# A nanobody against the AP complex subunit sigma of Wallemia: mutants at the interface

Target, AP complex subunit sigma from Wallemia (possibly one domain of it): MIESILIFNQQGKPRIIKNYDDKINKSELIKESYNLIKDRKDVCNFINQGQYTLVYRNYATLYFCLLINQQESLLASLDLIHVLVESLDKLFESVCELDLIFNFDKVHLLIDQFVQGGLVIETNVNQIVSSCEFSSSFVYIY
Starting nanobody, 113 residues: QVQLQESGGGLVQPGGSLRLSCAASGTLSDDSPYGWYRQAPGKERELVASILEGYPIKYAESVEGRFTISRDNVKNTLYLQMNSLKPEDTAMYYCRDQLYDSWGQGTQVTVSS

Co-folded model of the target and the binder:
């Protein structure tokens, strides 16, 4: 199960927090995740933290992170980060930090096409983006 | 996580003005965008304005030039100055800590046509 999805910049400033476990303190999670990642070389994209694993990728000056439990596959989680990054790239045509700030609700809508309640519900990038754009257009039109 | 409380809603004539306030129970974060949202009867909530320290302010197209969002870090309060109000601005208005997904209770704005 995915416990949290985090996106933060290289200064540790959070831009997206999606928390599926209400027992997780969001502020502590961000601080701990940044401190674990900021000084690492990109040789190994995961860090074991007891019952959880932090899986991450650096892209476009942003850190994309999944916090997963022991029941979630590490390799599948690395693929899920790729799906998230590729979906955002298609949605914003080369995603950057400002896209996340100015389109906060749309980014959350995109993530909801991908993961619900910590469970992966879709992995097809074109479907994720199409579902997000359809939902946004419908809301704005009517 | 701060708690948010809106105030300043009410009944106003078209062309009138209102100032909404959103008092935070603690210090406003410089890292979180704060936003005003509105929900008209039978419609989805929509973003009206969003402010993040150090970044350009975002407004919905329907309110740009008429509404102004601001924040007072001494009083830990967000404001929405609404000028040239129209009947379509009638809605429940909410303030939100966007990053931590914390909402106020809302304040009703009614613009009588």
């Amino acid at each position: 199960m995915i416990e949290s999805i985090l996106i933060f910049n290289q200064q540790g400033k959070p831009r997206i927090i999606k928390n599926y476990d209400d027992k997780i303190n969001k502020s502590e999670l961000i601080k701990e995740s940044y401190n674990l990642i900021k000084d690492r070389k990109d040789v190994c994209n995961f860090i074991n933290q007891g019952q959880y694993t932090l899986v991450y990728r650096n892209y476009a000056t942003l850190y994309f992170c999944l916090l997963i439990n022991q029941q979630e596959s590490l390799l599948a989680s690395l693929d899920l980060i790729h799906v998230l990054v590729e979906s955002l790239d298609k949605l914003f045509e080369s995603v950057c930090e400002l896209d996340l700030i100015f389109n906060f609700d749309k980014v959350h809508l995109l993530i909801d096409q991908f993961v619900q309640g910590g469970l992966v519900i879709e992995t097809n990038v074109n479907q994720i983006v199409s579902s997000c754009e359809f939902s946004s257009s419908f809301v704005y039109i009517y | 996580q701060v708690q948010l409380q809106e105030s300043g809603g009410g009944l106003v004539q078209p062309g009138g003005s209102l100032r909404l306030s959103c008092a935070a129970s603690g210090t406003l974060s410089d890292d979180s965008p704060y936003g005003w949202y509105r929900q008209a009867p039978g419609k989805e909530r929509e973003l009206v304005a969003s402010i993040l320290e150090g970044y350009p302010i975002k407004y919905a197209e329907s309110v740009e030039g008429r509404f102004t969002i601001s924040r007072d870090n001494v009083k830990n309060t967000l404001y929405l100055q609404m000028n040239s109000l129209k009947p379509e601005d009638t809605a429940m208005y909410y303030c939100r800590d966007q990053l931590y997904d914390s909402w106020g209770q809302g304040t009703q704005v009614t613009v009588s046509s």

Sigma is the small subunit of adaptor protein complexes, which help sort cargo into transport vesicles. Every structure and every outcome below is computed; none has been measured. Residues are numbered sequentially along each chain as shown.

The site on the target mixes charge and grease. K13, P14 and R15 lie on or beside a loop, leading into the strand residues I16 and I17. K26 and I30 sit on one helix, and L98, I101, F102, F104 and D105 line another stretch of helix. F138, V139, Y140 and I141 form a strand at the edge.

In the starting model, the binder's CDR1 residue D31 forms a salt bridge with the target's K13. In CDR2, L52 and Y55 cover I101, while P56 and K58 reach F102. In CDR3, R96 pairs with D105, L99 covers P14 to I17, and Y100 lies against I17, K26 and I30. This design is the first baseline.

1. The first mutant carries L to P at position 52 and R to W at position 96. It ranks far lower than the baseline, which stays. L52, in CDR2, covers the target's I101, and P52 holds no steady contact. R96, in CDR3, forms a salt bridge with D105; W96 lies against F104 and D105 instead. A likely reason is the lost charge pair, since tryptophan cannot neutralize an acid, but the two mutations are not separated and the pose also shifts.

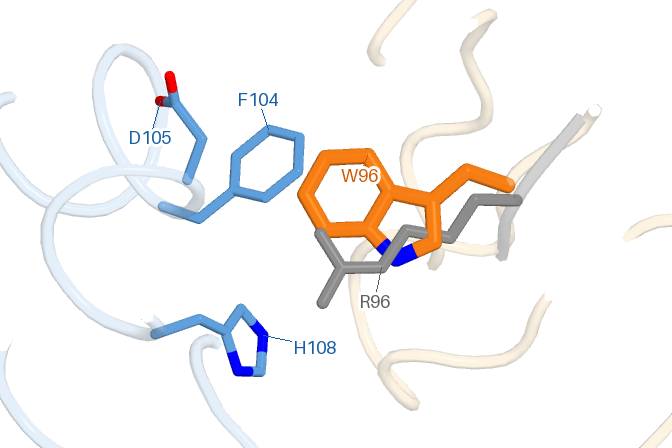
R96W in close-up, with the old side chain gray, the new one orange and target residues F104, D105 and H108 blue. Throughout, dashed lines are the polar contacts of just the one model drawn; the description keeps to bonds found in a majority of the models.

2. The next mutant combines L to E at position 52 with Y to D at position 55, both in CDR2. Together they are predicted to be highly damaging, and the baseline is kept. L52 and Y55 both cover I101, and Y55 also touches L98 and hydrogen-bonds to R15. The new acids each form salt bridges with K13 and R15, but that greasy cover disappears, as does D31's own salt bridge with K13. Perhaps the added charge pairs do not repay the lost nonpolar contact.

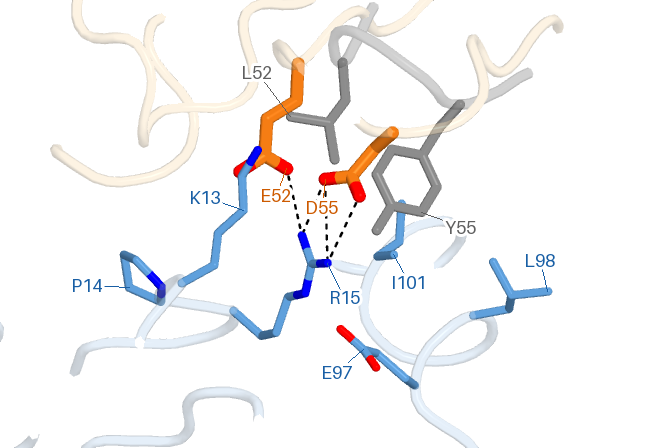
Y55D and L52E in close-up, with target residues K13, P14, R15, E97, L98 and I101.

3. Three mutations come together here: P to S at position 33 in CDR1, Y to G at position 55 in CDR2, and Y to F at position 100 in CDR3. Predicted affinity falls, so the baseline does not change. F100 keeps all of Y100's contacts with I17, K26 and I30. P33 has no steady contact to lose, and S33 makes only a marginal one with I101. G55, however, has no side chain, and the contacts with R15, L98 and I101 vanish. That loss is the likeliest reason, though nothing here isolates it.

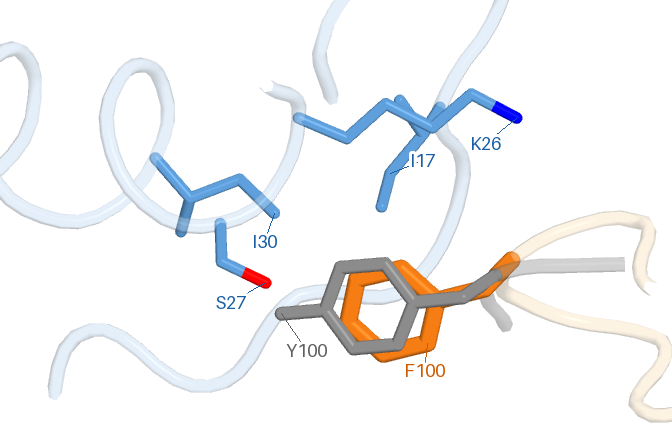
Y100F in close-up, with target residues I17, K26, S27 and I30.

4. This mutant has L to I at position 52, Y to V at position 55 and Y to H at position 100. The modelled interaction gets much weaker, and the baseline stands. In CDR2, I52 makes only marginal contact with R15 and I101; V55 still covers I101 and reaches F102, but loses L98 and the hydrogen bond to R15. In CDR3, H100 retains only a faint touch on K26 and S27, where Y100 lay against I17, K26 and I30. Smaller or more polar side chains probably leave this greasy surface less well covered.

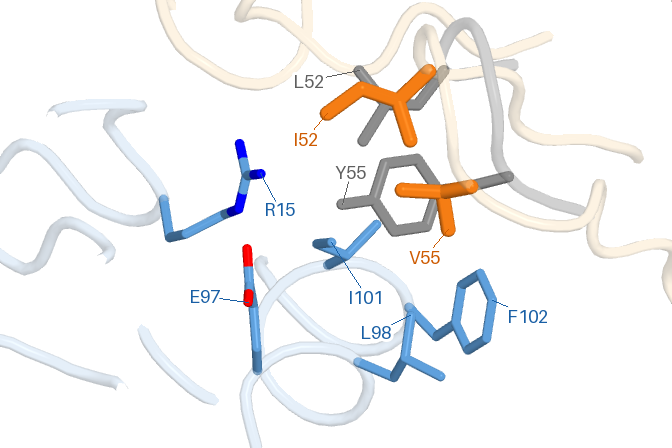
Y55V and L52I in close-up, with target residues R15, E97, L98, I101 and F102.

5. Here P becomes S at position 56 in CDR2, and L becomes I at position 99 in CDR3. The pair is predicted to diminish binding, and the baseline remains. P56 rests on the target's F102; S56, small and polar, has no steady contact. I99 keeps P14, R15 and I17 but exchanges I16 for F104. Nearby, Y55 loses its hydrogen bond to R15 and its contact with I101. The weaker cover in CDR2 may be the reason, but the shares of the two mutations are unknown.

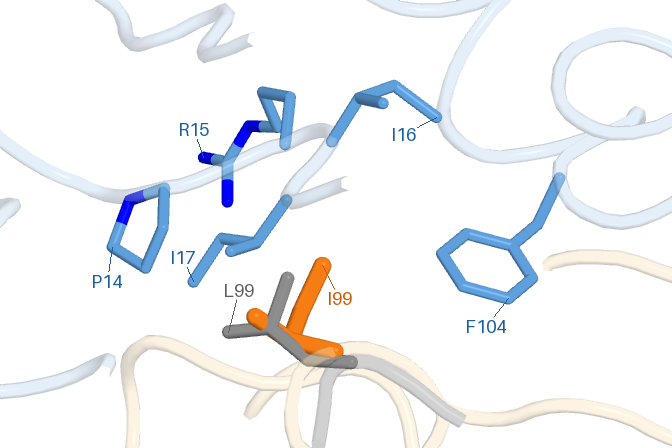
L99I in close-up, with target residues P14, R15, I16, I17 and F104.

6. The mutations are P to S at position 56, R to G at position 96 and D to T at position 101. This mutant ranks far lower, leaving the baseline in place. S56 still touches F102 this time. T101, in CDR3, gains a hydrogen bond to K26, which D101 only grazed. G96 has no side chain to pair with D105, so the salt bridge is gone. Leaving that acid without its partner is a plausible cause, although Y55 and K58 also lose contacts as the pose shifts.

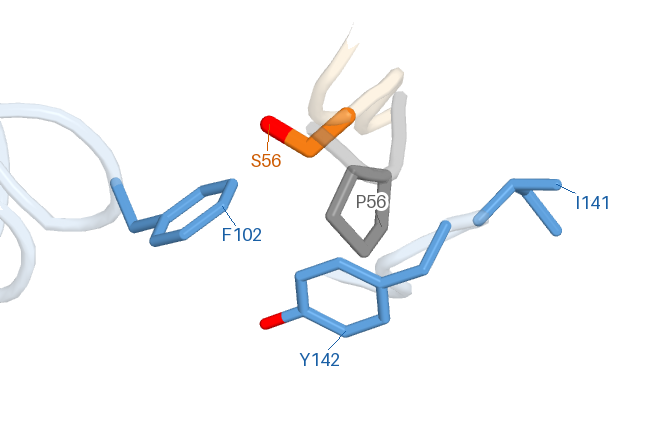
P56S in close-up, with target residues F102, I141 and Y142.

7. Two mutations are tested together: P to H at position 56 and Y to D at position 100. They are predicted to be strongly damaging, and the baseline carries on. H56 keeps F102 and adds L98. D100 holds only the hydrogen bond from its backbone to K26, and the ring contacts with I17, K26 and I30 are lost. A small charged side chain is probably a poor replacement for an aromatic ring beside two isoleucines. Y55 and D31 also lose contacts, so the blame cannot be fixed on one change.

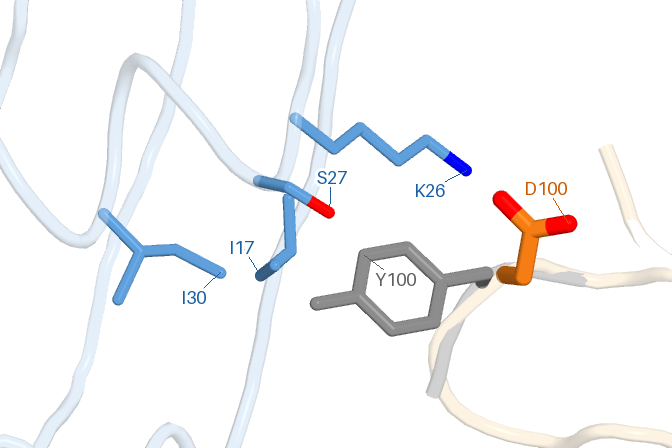
Y100D in close-up, with target residues I17, K26, S27 and I30.

8. This mutant joins D to S at position 31, K to W at position 58 and Q to V at position 98. Predicted affinity drops steeply, and the baseline is retained. In the baseline, D31 pairs with K13, K58 touches F102 and hydrogen-bonds to its backbone, and Q98 in CDR3 lies on F104. The mutant's modelled pose is too uncertain to read, so its contacts cannot explain the result or show which mutation matters.

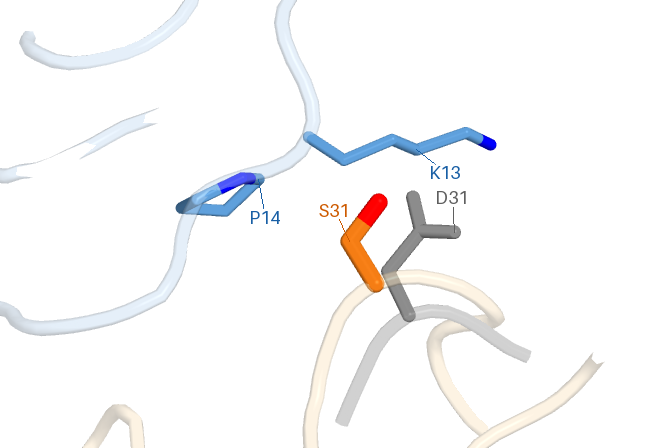
D31S in close-up, with target residues K13 and P14.

9. Both changes are in CDR3: L to D at position 99 and D to N at position 101. Together they are predicted to be tolerated, ranking about level with the baseline, which is not replaced. D99 gives up I16 and I17 but gains K13 and a salt bridge with R15. N101 contacts F104 and hydrogen-bonds to K26 through its backbone. Elsewhere, Y37 loses D105 and L52 loses I101. New charge pairing may offset lost nonpolar cover, but only for this pair of mutations.

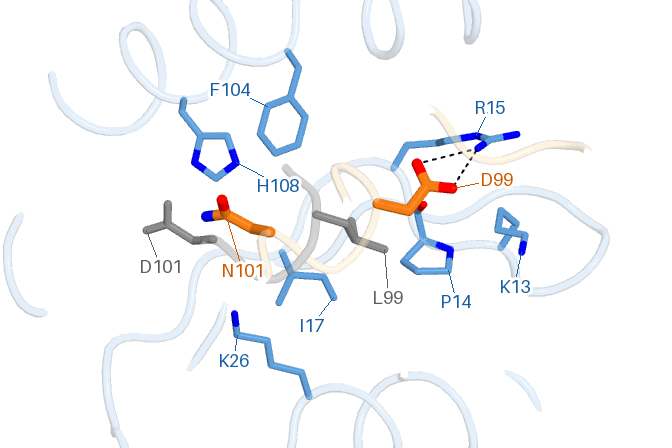
L99D and D101N in close-up, with target residues K13, P14, R15, I17, K26, F104 and H108.

10. D becomes Y at position 31, and Y becomes F at position 100. The pair is predicted to be advantageous, and this mutant becomes the new baseline. D31's salt bridge with K13 disappears, while Y31 covers both K13 and P14 and hydrogen-bonds to R15 through its backbone. F100 lies on K26, with less contact to I17 and I30 than Y100 had. The larger aromatic surface at position 31 may help; the contacts at position 100 do not explain a gain, and the two effects are not separated.

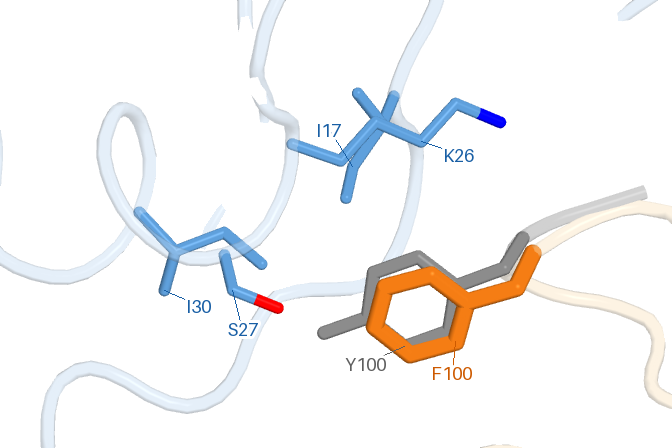
Y100F in close-up, with target residues I17, K26, S27 and I30.

11. Against the new baseline, this mutant has L to V at position 52, Y to N at position 55 and L to Y at position 99. The modelled interaction becomes far weaker, and the baseline holds. V52 still covers I101. N55 keeps I101 and the hydrogen bond to R15 but loses the one to E97. Y99 loses I16, gains F104 and hydrogen-bonds to the backbone of P14 and R15. Many contacts survive, so they explain the size of the drop poorly; the missing aromatic ring at position 55 is one possible factor.

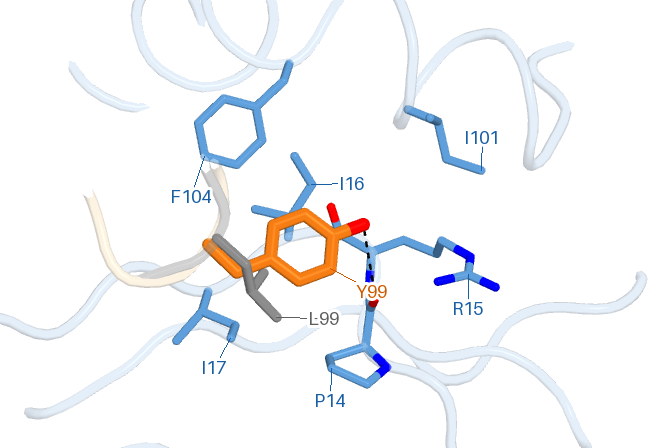
L99Y in close-up, with target residues P14, R15, I16, I17, I101 and F104.

12. Y to G at position 55 is paired with L to D at position 99. This mutant ranks far below the baseline, which stays. G55 barely meets I101, whereas Y55 also hydrogen-bonds to R15 and E97. D99 now forms a salt bridge with K26 and a hydrogen bond to H108, leaving P14 to I17. The binder settles in a different pose, so residue-by-residue comparison says little. Losing the whole side chain at position 55 probably contributes.

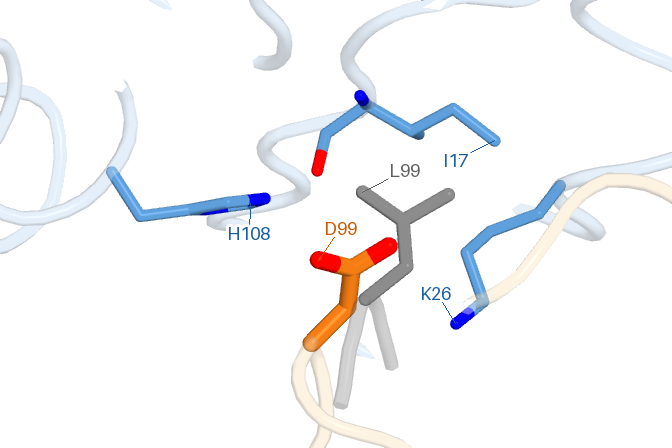
L99D in close-up, with target residues I17, K26 and H108.

13. In CDR3, R becomes Y at position 96 and L becomes V at position 99. Predicted affinity falls, and the baseline is unchanged. Y96 lies on F104 and no longer pairs with D105, which also loses its contacts with Y37. V99 touches only P14, where L99 also covered R15, I16 and I17. Both the missing positive charge and the shorter side chain fit the decline, but their shares cannot be divided.

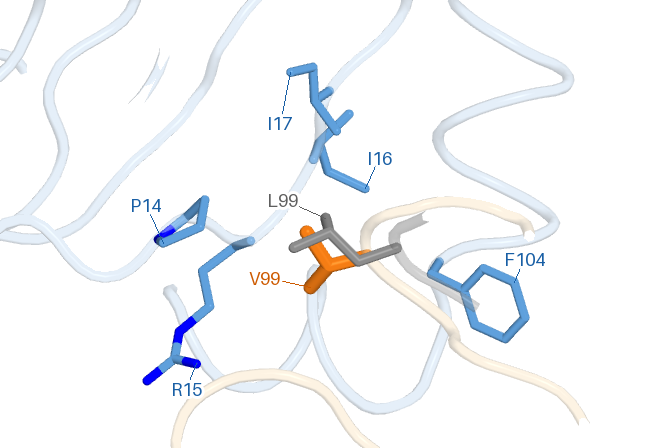
L99V in close-up, with target residues P14, R15, I16, I17 and F104.

14. The mutations are Y to V at position 31, Y to F at position 55 and K to L at position 58. Together they are predicted to boost binding, and this mutant takes over as the baseline. V31 still covers K13 and P14. F55 loses the hydrogen bonds to R15 and E97 but lies on L98 and I101. L58 keeps F102 and adds F138 and Y140. A nonpolar side chain at position 58 probably suits this greasy patch better than a charged one, though no mutation is tested alone.

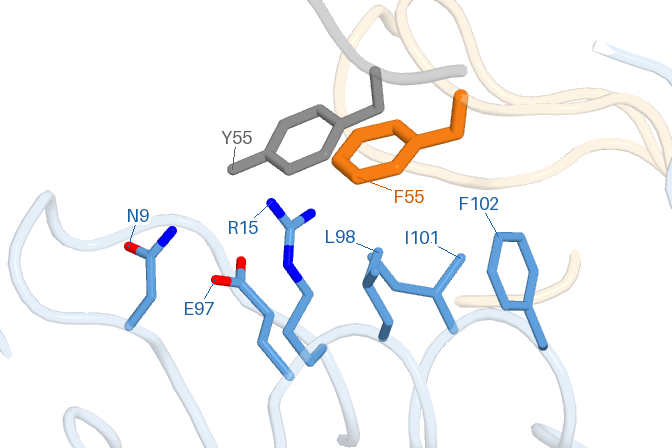
Y55F in close-up, with target residues N9, R15, E97, L98, I101 and F102.

15. This mutant puts D back at position 31 in place of V, and changes L to Y at position 58 and F to T at position 100. It is predicted to be severely damaging, and the baseline stays. The baseline's V31 covers K13 and P14, L58 covers F102, F138 and Y140, and F100 lies on K26 and I30. No reliable pose emerges for the mutant, so the cause stays open; the loss of the ring at position 100 is only one candidate.

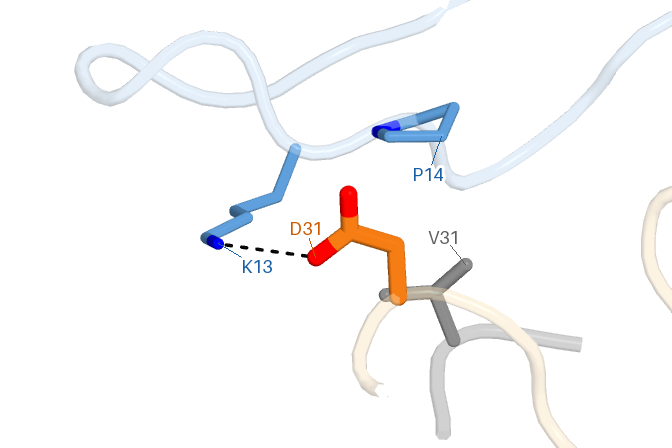
V31D in close-up, with target residues K13 and P14.

The overall best is therefore the mutant from paragraph 14, which differs from the start by D31V, Y55F, K58L and Y100F and is predicted to bind better than it.

Final nanobody: QVQLQESGGGLVQPGGSLRLSCAASGTLSDVSPYGWYRQAPGKERELVASILEGFPILYAESVEGRFTISRDNVKNTLYLQMNSLKPEDTAMYYCRDQLFDSWGQGTQVTVSS

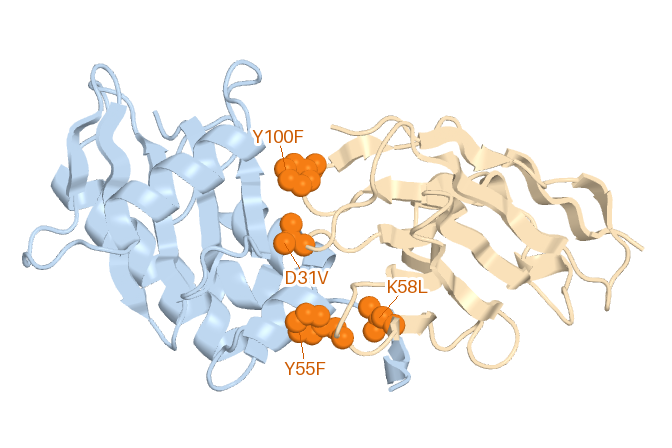
The whole final complex, with the target pale blue, the binder pale orange and the side chains that differ from the start as orange spheres.

What this target wants, as far as the predictions go, is a mostly nonpolar binder surface with one well-placed positive charge. At position 55 they favor an aromatic ring over L98 and I101: F is in the best design, while D, G, V and N all appear in mutants that rank lower. Position 52 favors L against I101, since P, E, I and V appear only in losing combinations. Position 58 favors L beside F102, F138 and Y140; W and Y both come in mutants without a readable pose. P56 is best left on F102.

In CDR3, R96 is worth keeping opposite D105, as W, G and Y each accompany a loss. Position 100 favors an aromatic ring near K26 and I30 over H, D or T. Position 99 favors L against P14, I16 and I17, with a caveat: D99 holds level once, beside N101. At position 31, Y and then V accompany gains over K13 and P14, so a salt bridge to K13 seems dispensable.

The predictions advise against placing acids or very small side chains where the target is greasy, and against giving up the charge pair with D105. Because every mutant combines mutations, these remain leanings, and single mutations would test them best.